Q: The target is a DUF2630 domain-containing protein from Ancylobacter, and the binder is a nanobody.

Target sequence: MPKDRTMTDNPNLTDLLSELEAALEDHSYALHTARRPSLTLEDRLAIVRASRETWQRLVVARRALDEAVGVVC

Starting nanobody: QVQLVESGGGPVEAGGSLRLSCAASGRHINFYVLAWFRQAPGKEREFLSVLSLISDKTSIADSVKGRFTMSRDPAKITVYLQMNGLKPEDTAVYYCAANDLGVSPDYPDESEYDDWGQGTQVTVSS

Structure prediction before any mutation:
């Protein structure tokens, strides 16, 4: 029972890189959307607030990769 | 690209209620608007409502205001259409549609939507 949990709790490098790439793309999309010229200030600020979540996903993905490859500060 | 799956349609007696669901998934889905349309036999597709997933703002067509309400599940990418006081003229195929252009949704034109579900039939008997 614990053996299988140990193996599933150790994601491979490819999965970590894929998550980092997805997080980067998602954050970039949020910023690009916030720059659309037709948005009201209220709507632009709503997108900027939502980009906090995409930023946090990116931070978590970066840290997970660093920990897996032994680069921890 | 976005995948949309409607459910909750079926037969209902006049004066009854139904709740339709649209489960949405895809890249950047949280930045989309989701809309409900319907098409009765022999008629053009009619806009009903739209909700922005980023702002939670909604718009609803005057023809169904007071009877239909659009909402979302706060934990999922699922939107609902609550239909009350149903009439035989509400008989139609109901569609969910998605658009990545709107934060403050005001897009009643079906040509503004690139992604569509398969539709769910609502039949209101008299």
């Amino acid at each position: 029972m614990p053996k299988d949990r140990t193996m599933t709790d150790n994601p491979n490098l490819t999965d970590l890189l894929s998550e980092l790439e997805a997080a980067l793309e998602d954050h970039s999309y949020a910023l690009h959307t916030a720059r659309r010229p037709s948005l009201t200030l209220e709507d632009r600020l709503a997108i900027v607030r939502a980009s906090r979540e995409t930023w946090q996903r990116l931070v978590v993905a970066r840290r997970a990769l660093d920990e897996a490859v032994g680069v921890v500060c | 690209q976005v995948q949309l799956v409607e459910s909750g349609g079926g037969p209902v007696e006049a004066g009854g209620s139904l709740r339709l669901s649209c489960a949405a998934s895809g890249r950047h889905i949280n930045f989309y608007v989701l809309a409900w349309f319907r098409q009765a036999p022999g008629k053009e597709r009619e806009f009903l409502s739209v909700l922005s997933l980023i702002s939670d703002k909604t718009s609803i067509a005057d023809s169904v205001k007071g009877r239909f309400t659009m909402s979302r599940d706060p934990a999922k990418i699922t939107v609902y259409l609550q239909m009350n006081g149903l009439k035989p003229e509400d008989t139609a195929v109901y569609y969910c549609a998605a658009n990545d252009l709107g934060v403050s949704p005001d897009y009643p034109d079906e040509s503004e939507y690139d992604d569509w579900g398969q539709g769910t039939q609502v039949t209101v008997s008299s």

How does this design sit on the target?

A: The prediction cannot place it with any certainty. All structures and outcomes here are computed by a structure prediction model, so real binding may differ. Residues are numbered sequentially along each chain, with no antibody numbering scheme.

Q: What happens with His28Val and Phe31Met in the nanobody's CDR1 loop, plus Asp100Ile in CDR3?

A: This variant is expected to be a weaker binder than the start. It trades two rings and an acid for nonaromatic, hydrophobic side chains, but neither design has a reliable placement, so contacts cannot explain the decline.

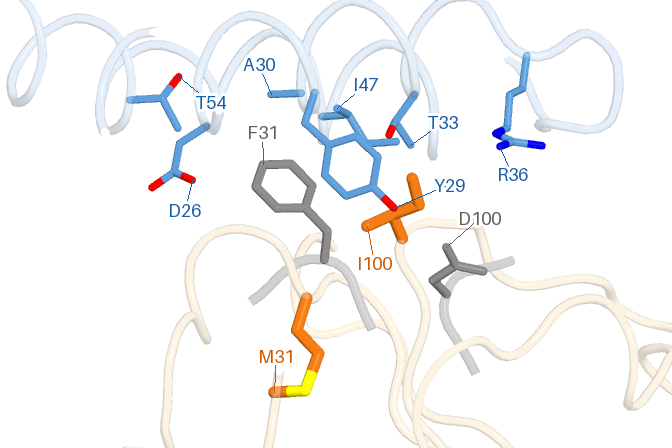
Phe31Met and Asp100Ile, with old side chains in gray, new ones in orange, and target residues including Tyr29, Arg36 and Ile47 in blue. These views use one predicted model apiece and draw its polar contacts as dashes; the text follows the consensus of the predictions, so the two can differ.

Q: And Ser104Asn, in CDR3?

A: The calculation is indifferent to it. One small polar residue replaces another and the nanobody's position stays uncertain, so the start remains the running best.

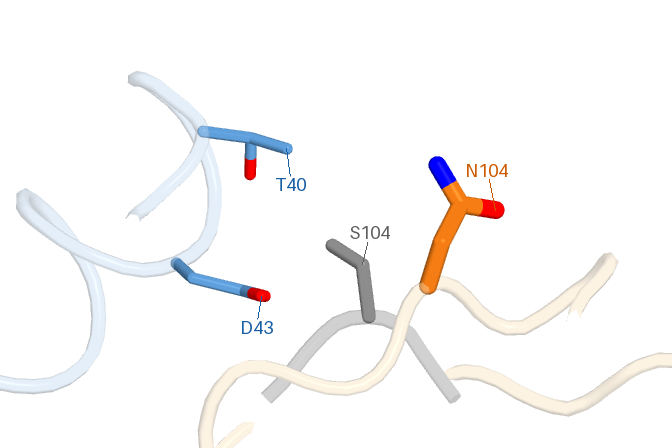
Ser104Asn, shown with target residues Thr40 and Asp43.

Q: How about Phe31Tyr in CDR1 with Ile54Trp in CDR2?

A: That pair is disfavored by the calculation. The added hydroxyl and the bulky indole bring no settled binding mode, and their effects cannot be separated.

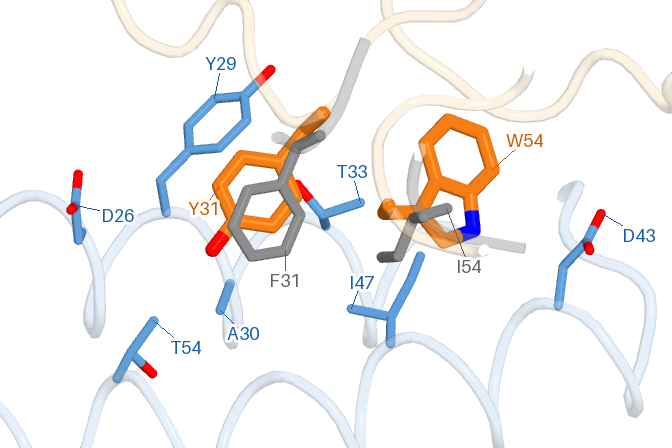
Phe31Tyr and Ile54Trp, with target residues including Tyr29, Asp43 and Ile47.

Q: What does Asp100Pro do in CDR3?

A: It is expected to make a far stronger binder, and this variant becomes the running best. The nanobody now takes a defined position, although its Pro100 only grazes the target's Tyr29 and Arg36. Such light contact suggests an indirect effect: proline restricts the backbone and may hold CDR3 in a shape that fits. Shedding a negative charge could also help against an acidic target, though Asp100Ile does that too, in a combination that fares poorly.

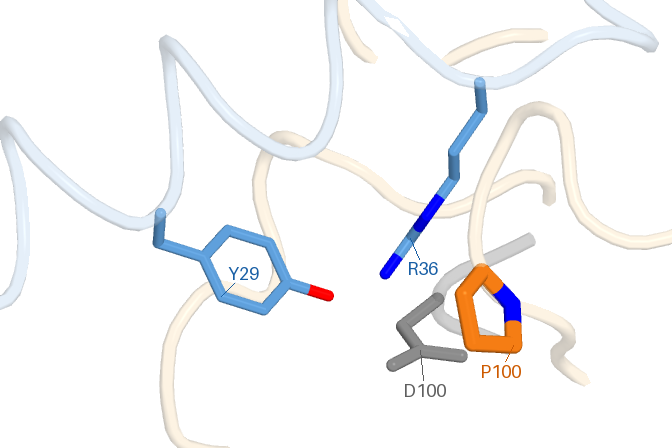
Asp100Pro, shown with the target's Tyr29 and Arg36.

Q: With Pro100 in place, what comes of Phe31Val in CDR1?

A: The calculation strongly disfavors it. In the running best, the binder's Phe31 rests against the target's Tyr29, Ala30, Thr33 and Ile47, a largely nonpolar helical surface. With valine, the nanobody can no longer be placed reliably. Valine is hydrophobic too, so what is missing is probably the reach and broad face of the ring.

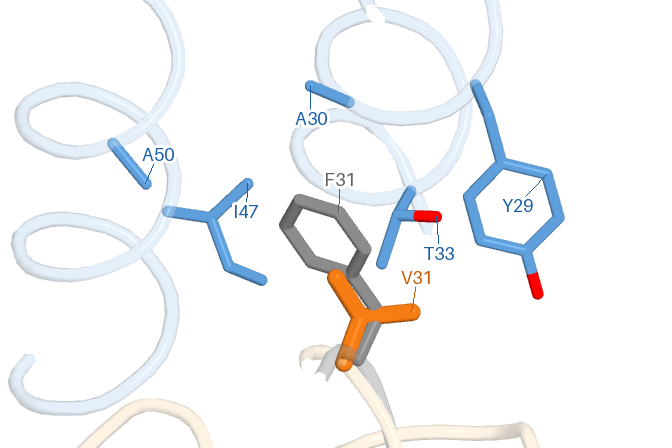
Phe31Val laid onto the earlier design's pose, with target residues including Tyr29, Ala30 and Ile47.

Q: What about Ser52Asp, in CDR2?

A: A much weaker binder is expected. The binder's Ser52 hydrogen bonds to the target's Asp43, whereas aspartate puts a negative charge beside that acid. The binder's Ser55 and Leu101 also lose their contacts with it. New contacts form, from binder Phe31 to target Thr54 and from the backbone of binder Gly102 to target Ser38, but they apparently cannot offset the repulsion.

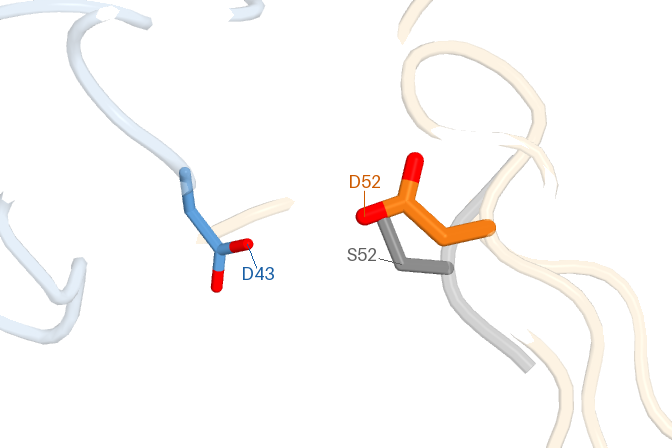
Ser52Asp, shown with the target's Asp43.

Q: How do Leu101Arg and Val103Ile fare together in CDR3?

A: They are disfavored. The binder's Leu101 lies against the target's Leu39 and Asp43, and its backbone hydrogen bonds to target Arg36. Arginine keeps only the backbone bond. Binder residue 103 leaves target Arg36 for Leu39, Asp43 and Ile47 as the nanobody shifts. Binder Phe31 gains target Thr54 but loses Thr33 and Ile47, and binder His28 stops packing against target Asp26. The isoleucine may be filling the space leucine vacates, at a cost to CDR1's fit.

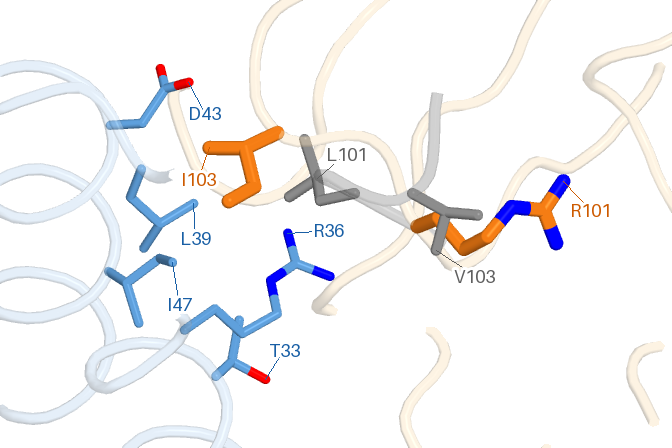
Leu101Arg and Val103Ile, with the old binder laid onto the new pose and target residues including Arg36, Leu39 and Asp43.

Q: And Tyr32Leu in CDR1 with Ser55Tyr in CDR2?

A: This variant is expected to be a far weaker binder, and its placement becomes uncertain. The binder's Tyr32 only brushes target Tyr29, while its Ser55 sits against target Glu42 and hydrogen bonds to Asp43. A tyrosine may be too large for that close polar contact, though the change at 32 could contribute as well.

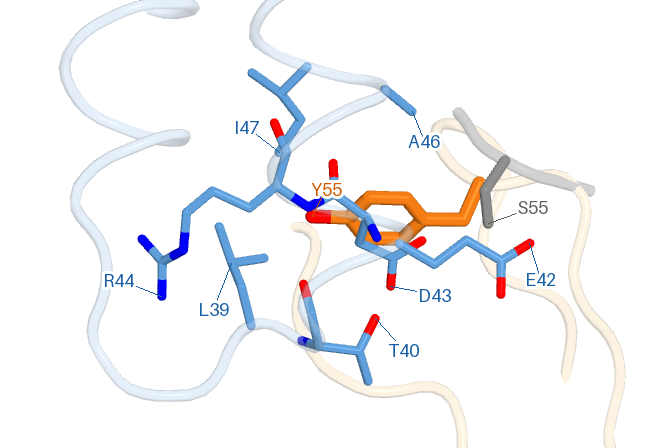
Ser55Tyr laid onto the earlier design's pose, with target residues including Glu42, Asp43 and Ala46.

Q: What of Ser55Asn in CDR2 with Pro105Val in CDR3?

A: The calculation disfavors the pair. The binder's Asn55 still hydrogen bonds to target Asp43 but no longer rests on Glu42, and binder Ser52 loses its own bond to Asp43. Valine at 105 touches target Ser38 just as proline does. The visible losses are in CDR2, suggesting that the larger amide upsets the arrangement of the serines.

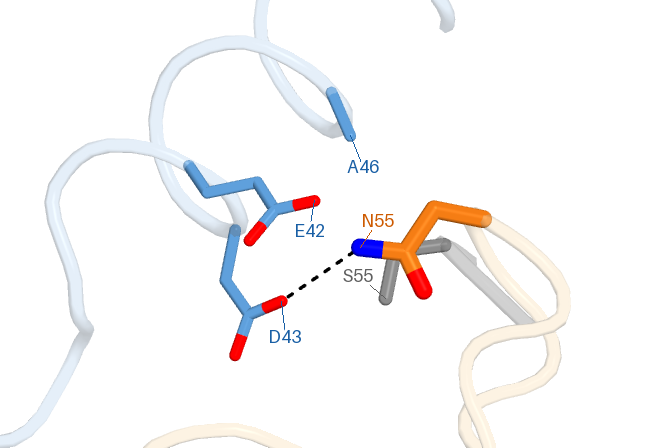
Ser55Asn, with the target's Glu42, Asp43 and Ala46.

Q: What follows from His28Arg and Asn30Arg in CDR1, along with Pro105Asp in CDR3?

A: A stronger binder is expected, and all three changes join the running best. The binder's His28 lies against target Glu25, Asp26 and Tyr29, hydrogen bonding to Asp26. Arginine stays on Tyr29 and forms a salt bridge with Asp26, as the binder's neighboring Arg27 now does too. Binder Asn30 has no lasting partner, but Arg30 pairs with target Glu53.

Meanwhile, binder Asp105 only skims target Ser38, and binder Phe31 exchanges target Thr33 for Ala50. Matching positive charges to the target's acids is the likely benefit, although no change is isolated here.

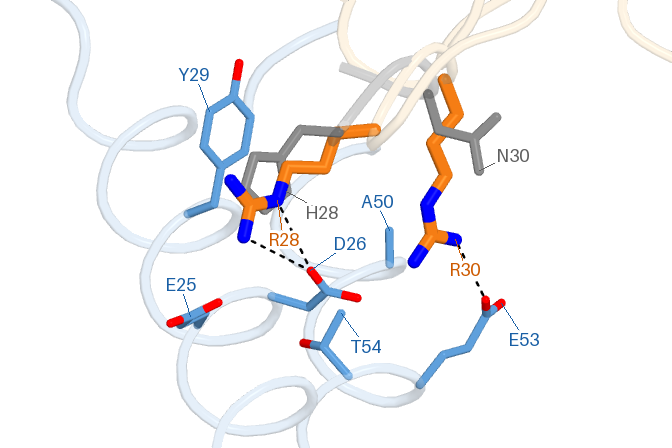
His28Arg and Asn30Arg, with target residues including Asp26, Tyr29 and Glu53.

Q: How does Asp109Asn in CDR3 compare?

A: It comes out about level and is not kept. Neither the acid nor the neutral amide holds a contact with the target, so this charge seems to matter little.

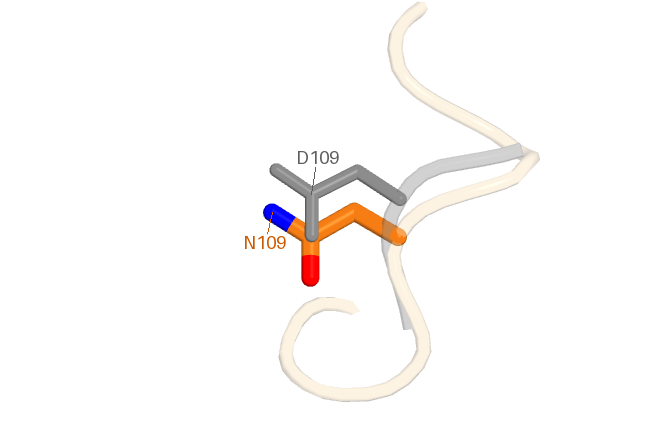
Asp109Asn, with no target residue close enough to be drawn.

Q: And Pro100Thr, in the same loop?

A: That is expected to be a weaker binder. Threonine touches target Tyr29 and Arg36 as lightly as proline does, and the differences appear elsewhere. Salt bridges from binder Arg27 to target Asp26 and from binder Lys57 to target Glu42 disappear, while binder Arg28 gains a hydrogen bond to the backbone of target Glu25. This fits the idea that proline acts through loop shape, influencing how the nanobody is seated.

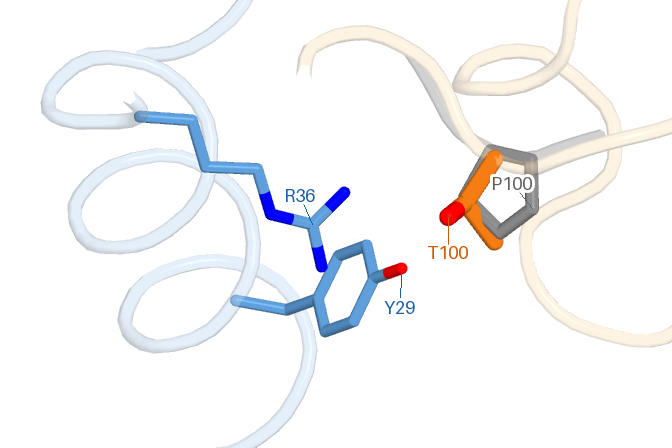
Pro100Thr, shown with the target's Tyr29 and Arg36.

Q: What about Arg30Tyr and Phe31Val in CDR1, with Ile54Trp in CDR2?

A: The combination is heavily disfavored, and no dependable placement remains. It removes binder Arg30's charge pairing with target Glu53 and takes away the ring covering target Tyr29, Ala30, Ile47 and Ala50. It also puts a large indole where binder Ile54 fits against target Asp43, Ala46 and Ile47. Phe31Val alone unsettles an earlier design, so it may suffice here, which leaves the cost of the other two unclear.

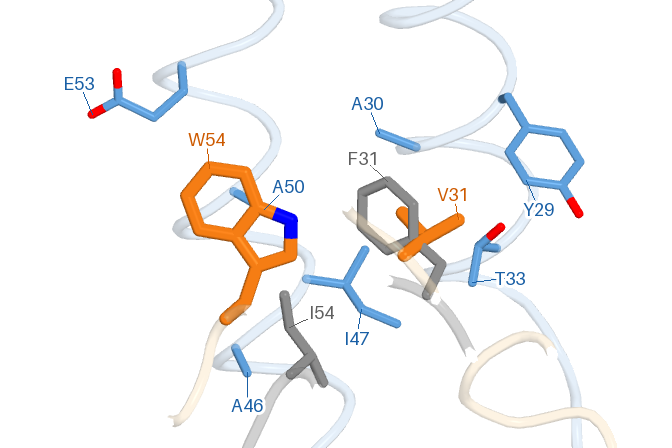
Phe31Val and Ile54Trp, with target residues including Tyr29, Ala46, Ile47 and Ala50.

Q: How do Arg28Phe in CDR1 and Lys57Arg in CDR2 turn out?

A: They are favored by the calculation, and both are carried forward. The binder's Phe28 gives up the salt bridge to target Asp26 but lies against both Asp26 and Tyr29. At binder position 57, lysine touches and pairs with target Glu42, whereas arginine stretches along Thr40 and Glu42 and pairs with Asp43. Binder Arg27 adds a hydrogen bond to the backbone of target Ala22, and binder Ile54 loses touch with Asp43. The gain could come from the ring's packing, arginine's reach, or both.

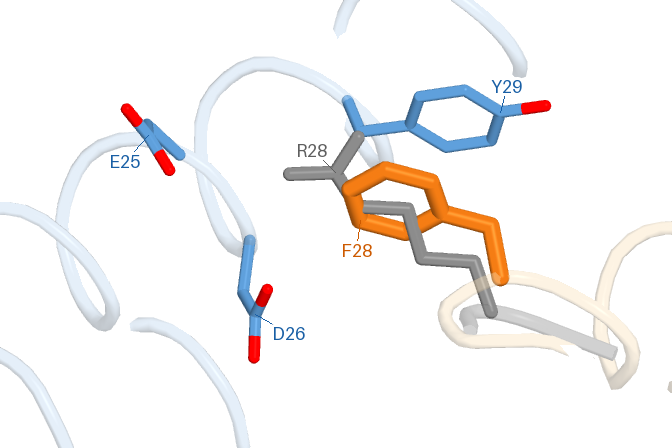
Arg28Phe, with the target's Glu25, Asp26 and Tyr29.

Q: From there, what do Phe28Pro in CDR1 and Tyr107Leu in CDR3 do?

A: The result is expected to be a much weaker binder. Proline at 28 keeps contact with target Tyr29 but loses Asp26, and its constrained backbone may distort CDR1. Leucine at 107 loses tyrosine's faint contact with target Ser38, although binder Asp105 gains a hydrogen bond to that serine. Position 28 looks the likelier cause, but Tyr107 might also support its own loop.

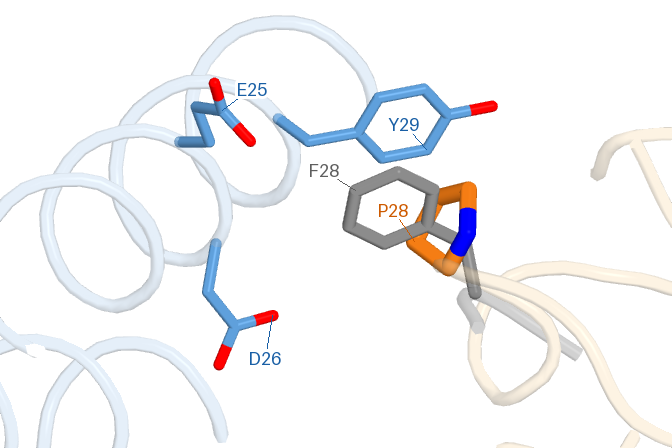
Phe28Pro, with the target's Glu25, Asp26 and Tyr29.

Q: And Gly102Arg with Ser104Asn, both in CDR3?

A: The calculation disfavors them by a wide margin. The binder's Gly102 makes a backbone-to-backbone hydrogen bond with target Ser38. Arginine loses it and brings a positive charge near target Arg36, which binder Val103 also stops touching. Binder residue 104 just grazes Ser38 either way, and Ser104Asn alone is neutral in the starting design, so Gly102Arg is probably responsible.

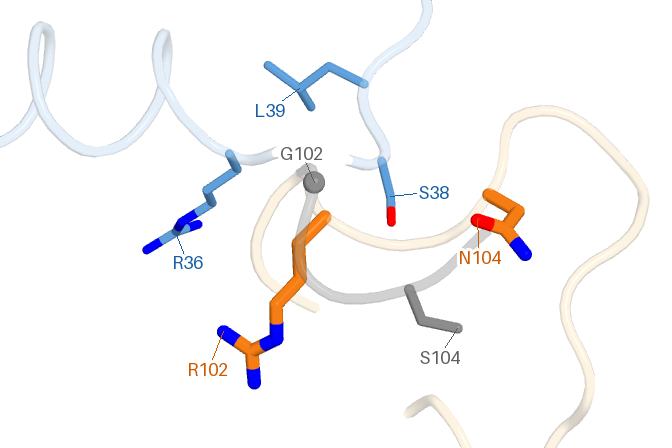
Gly102Arg and Ser104Asn, with the target's Arg36, Ser38 and Leu39.

Q: What happens with Ile54Val in CDR2 and Leu101Ala in CDR3?

A: A far weaker binder is expected. Valine at 54 retains isoleucine's contacts with target Ala46 and Ile47 and adds Asp43. Alanine at 101 preserves the backbone bond to target Arg36 but cannot reach Leu39 and Asp43 as leucine does. That lost packing is the likelier explanation, and it echoes the Leu101Arg variant, though neither changes position 101 alone.

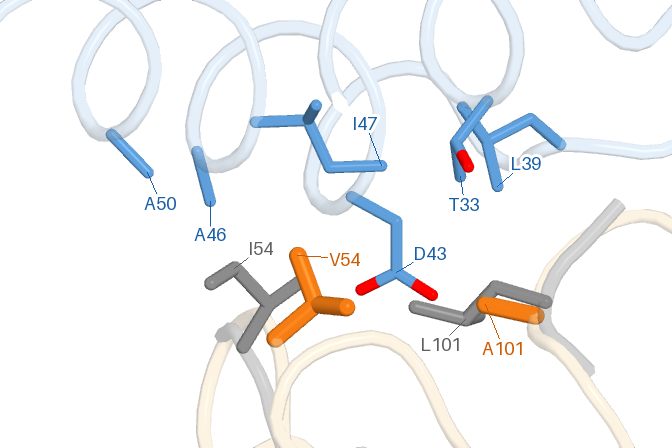
Leu101Ala and Ile54Val, with target residues including Leu39, Asp43, Ala46 and Ile47.

Q: What is the effect of Glu110Pro in CDR3?

A: Predicted binding is essentially unchanged, and the running best stays. Neither residue engages the target steadily, and stiffening this part of the loop brings no evident benefit.

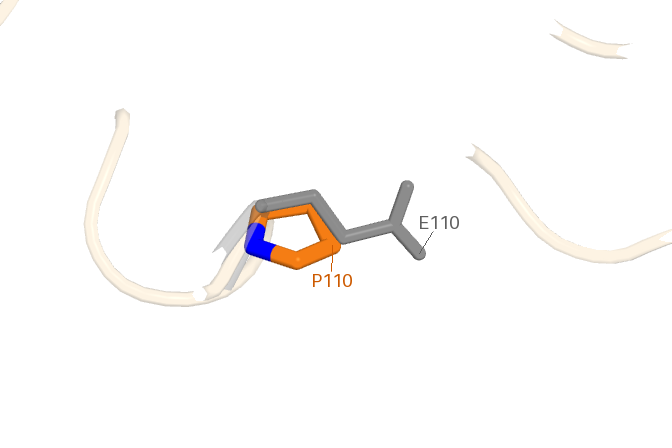
Glu110Pro, with no target residue near enough to be shown.

Q: And Asp56Asn in CDR2?

A: It is neither favored nor disfavored, and is not kept. Although binder position 56 lies between residues that contact the target's acids, it has no persistent partner itself, which may be why removing its charge does so little.

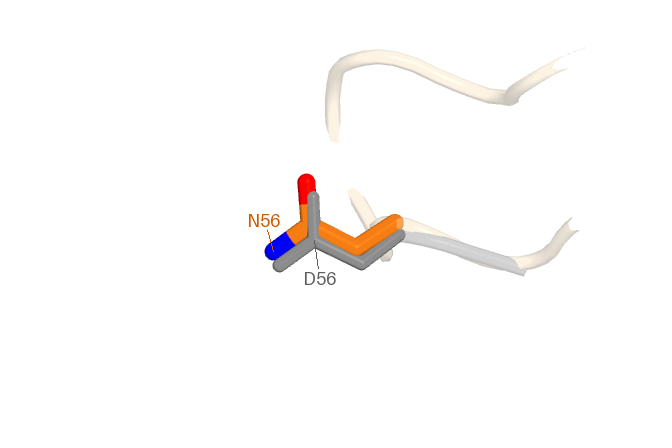
Asp56Asn, with no target residue within drawing range.

Q: Which design is best overall?

A: The one carrying His28Phe, Asn30Arg, Lys57Arg, Asp100Pro and Pro105Asp. It is expected to be a far stronger binder than the start, and its interface is predicted with confidence.

Its sequence is: QVQLVESGGGPVEAGGSLRLSCAASGRFIRFYVLAWFRQAPGKEREFLSVLSLISDRTSIADSVKGRFTMSRDPAKITVYLQMNGLKPEDTAVYYCAANPLGVSDDYPDESEYDDWGQGTQVTVSS

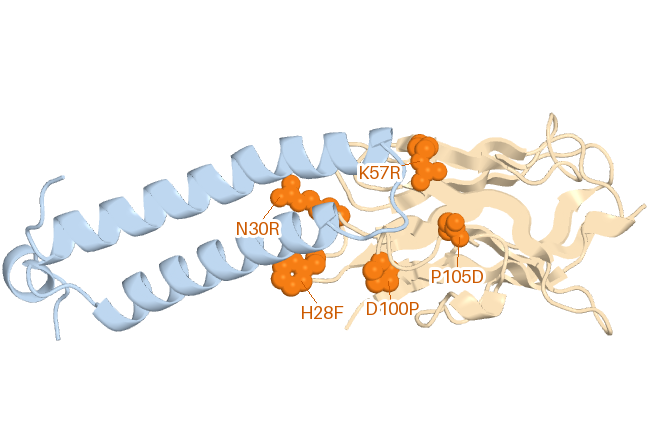
The whole final complex, with the target in pale blue, the binder in pale orange, and side chains that differ from the start as orange spheres.

Q: So what does this target want from a binder?

A: In CDR1, the predictions favor aromatic rings flanked by positive charges. Binder Phe31 covers target Tyr29, Ala30, Ile47 and Ala50, and binder Phe28 lies on target Asp26 and Tyr29. Beside them, Arg27 pairs with target Glu25 and Asp26, and Arg30 with target Glu53.

In CDR2, they favor surrounding target Asp43 with small hydrogen bond donors, Ser52 and Ser55, and the positive Arg57, while the aliphatic Ile54 meets target Ala46 and Ile47. In CDR3, they favor proline at 100, probably for shape, then Leu101, Gly102 and Val103, which combine backbone hydrogen bonds and nonpolar packing along the target's loop from Arg36 to Leu39.

Single changes give the clearest support for the binder's Pro100, Phe31 and Ser52, and the other preferences rest on combined changes and modelled contacts. The predictions argue against placing an acid beside target Asp43 or a positive charge beside target Arg36. On the binder, they also discourage shrinking Phe31 or Leu101, enlarging residues 54 or 55, and putting proline at 28. Removing acids that make no steady contact, at binder positions 56, 109 and 110, offers no predicted gain.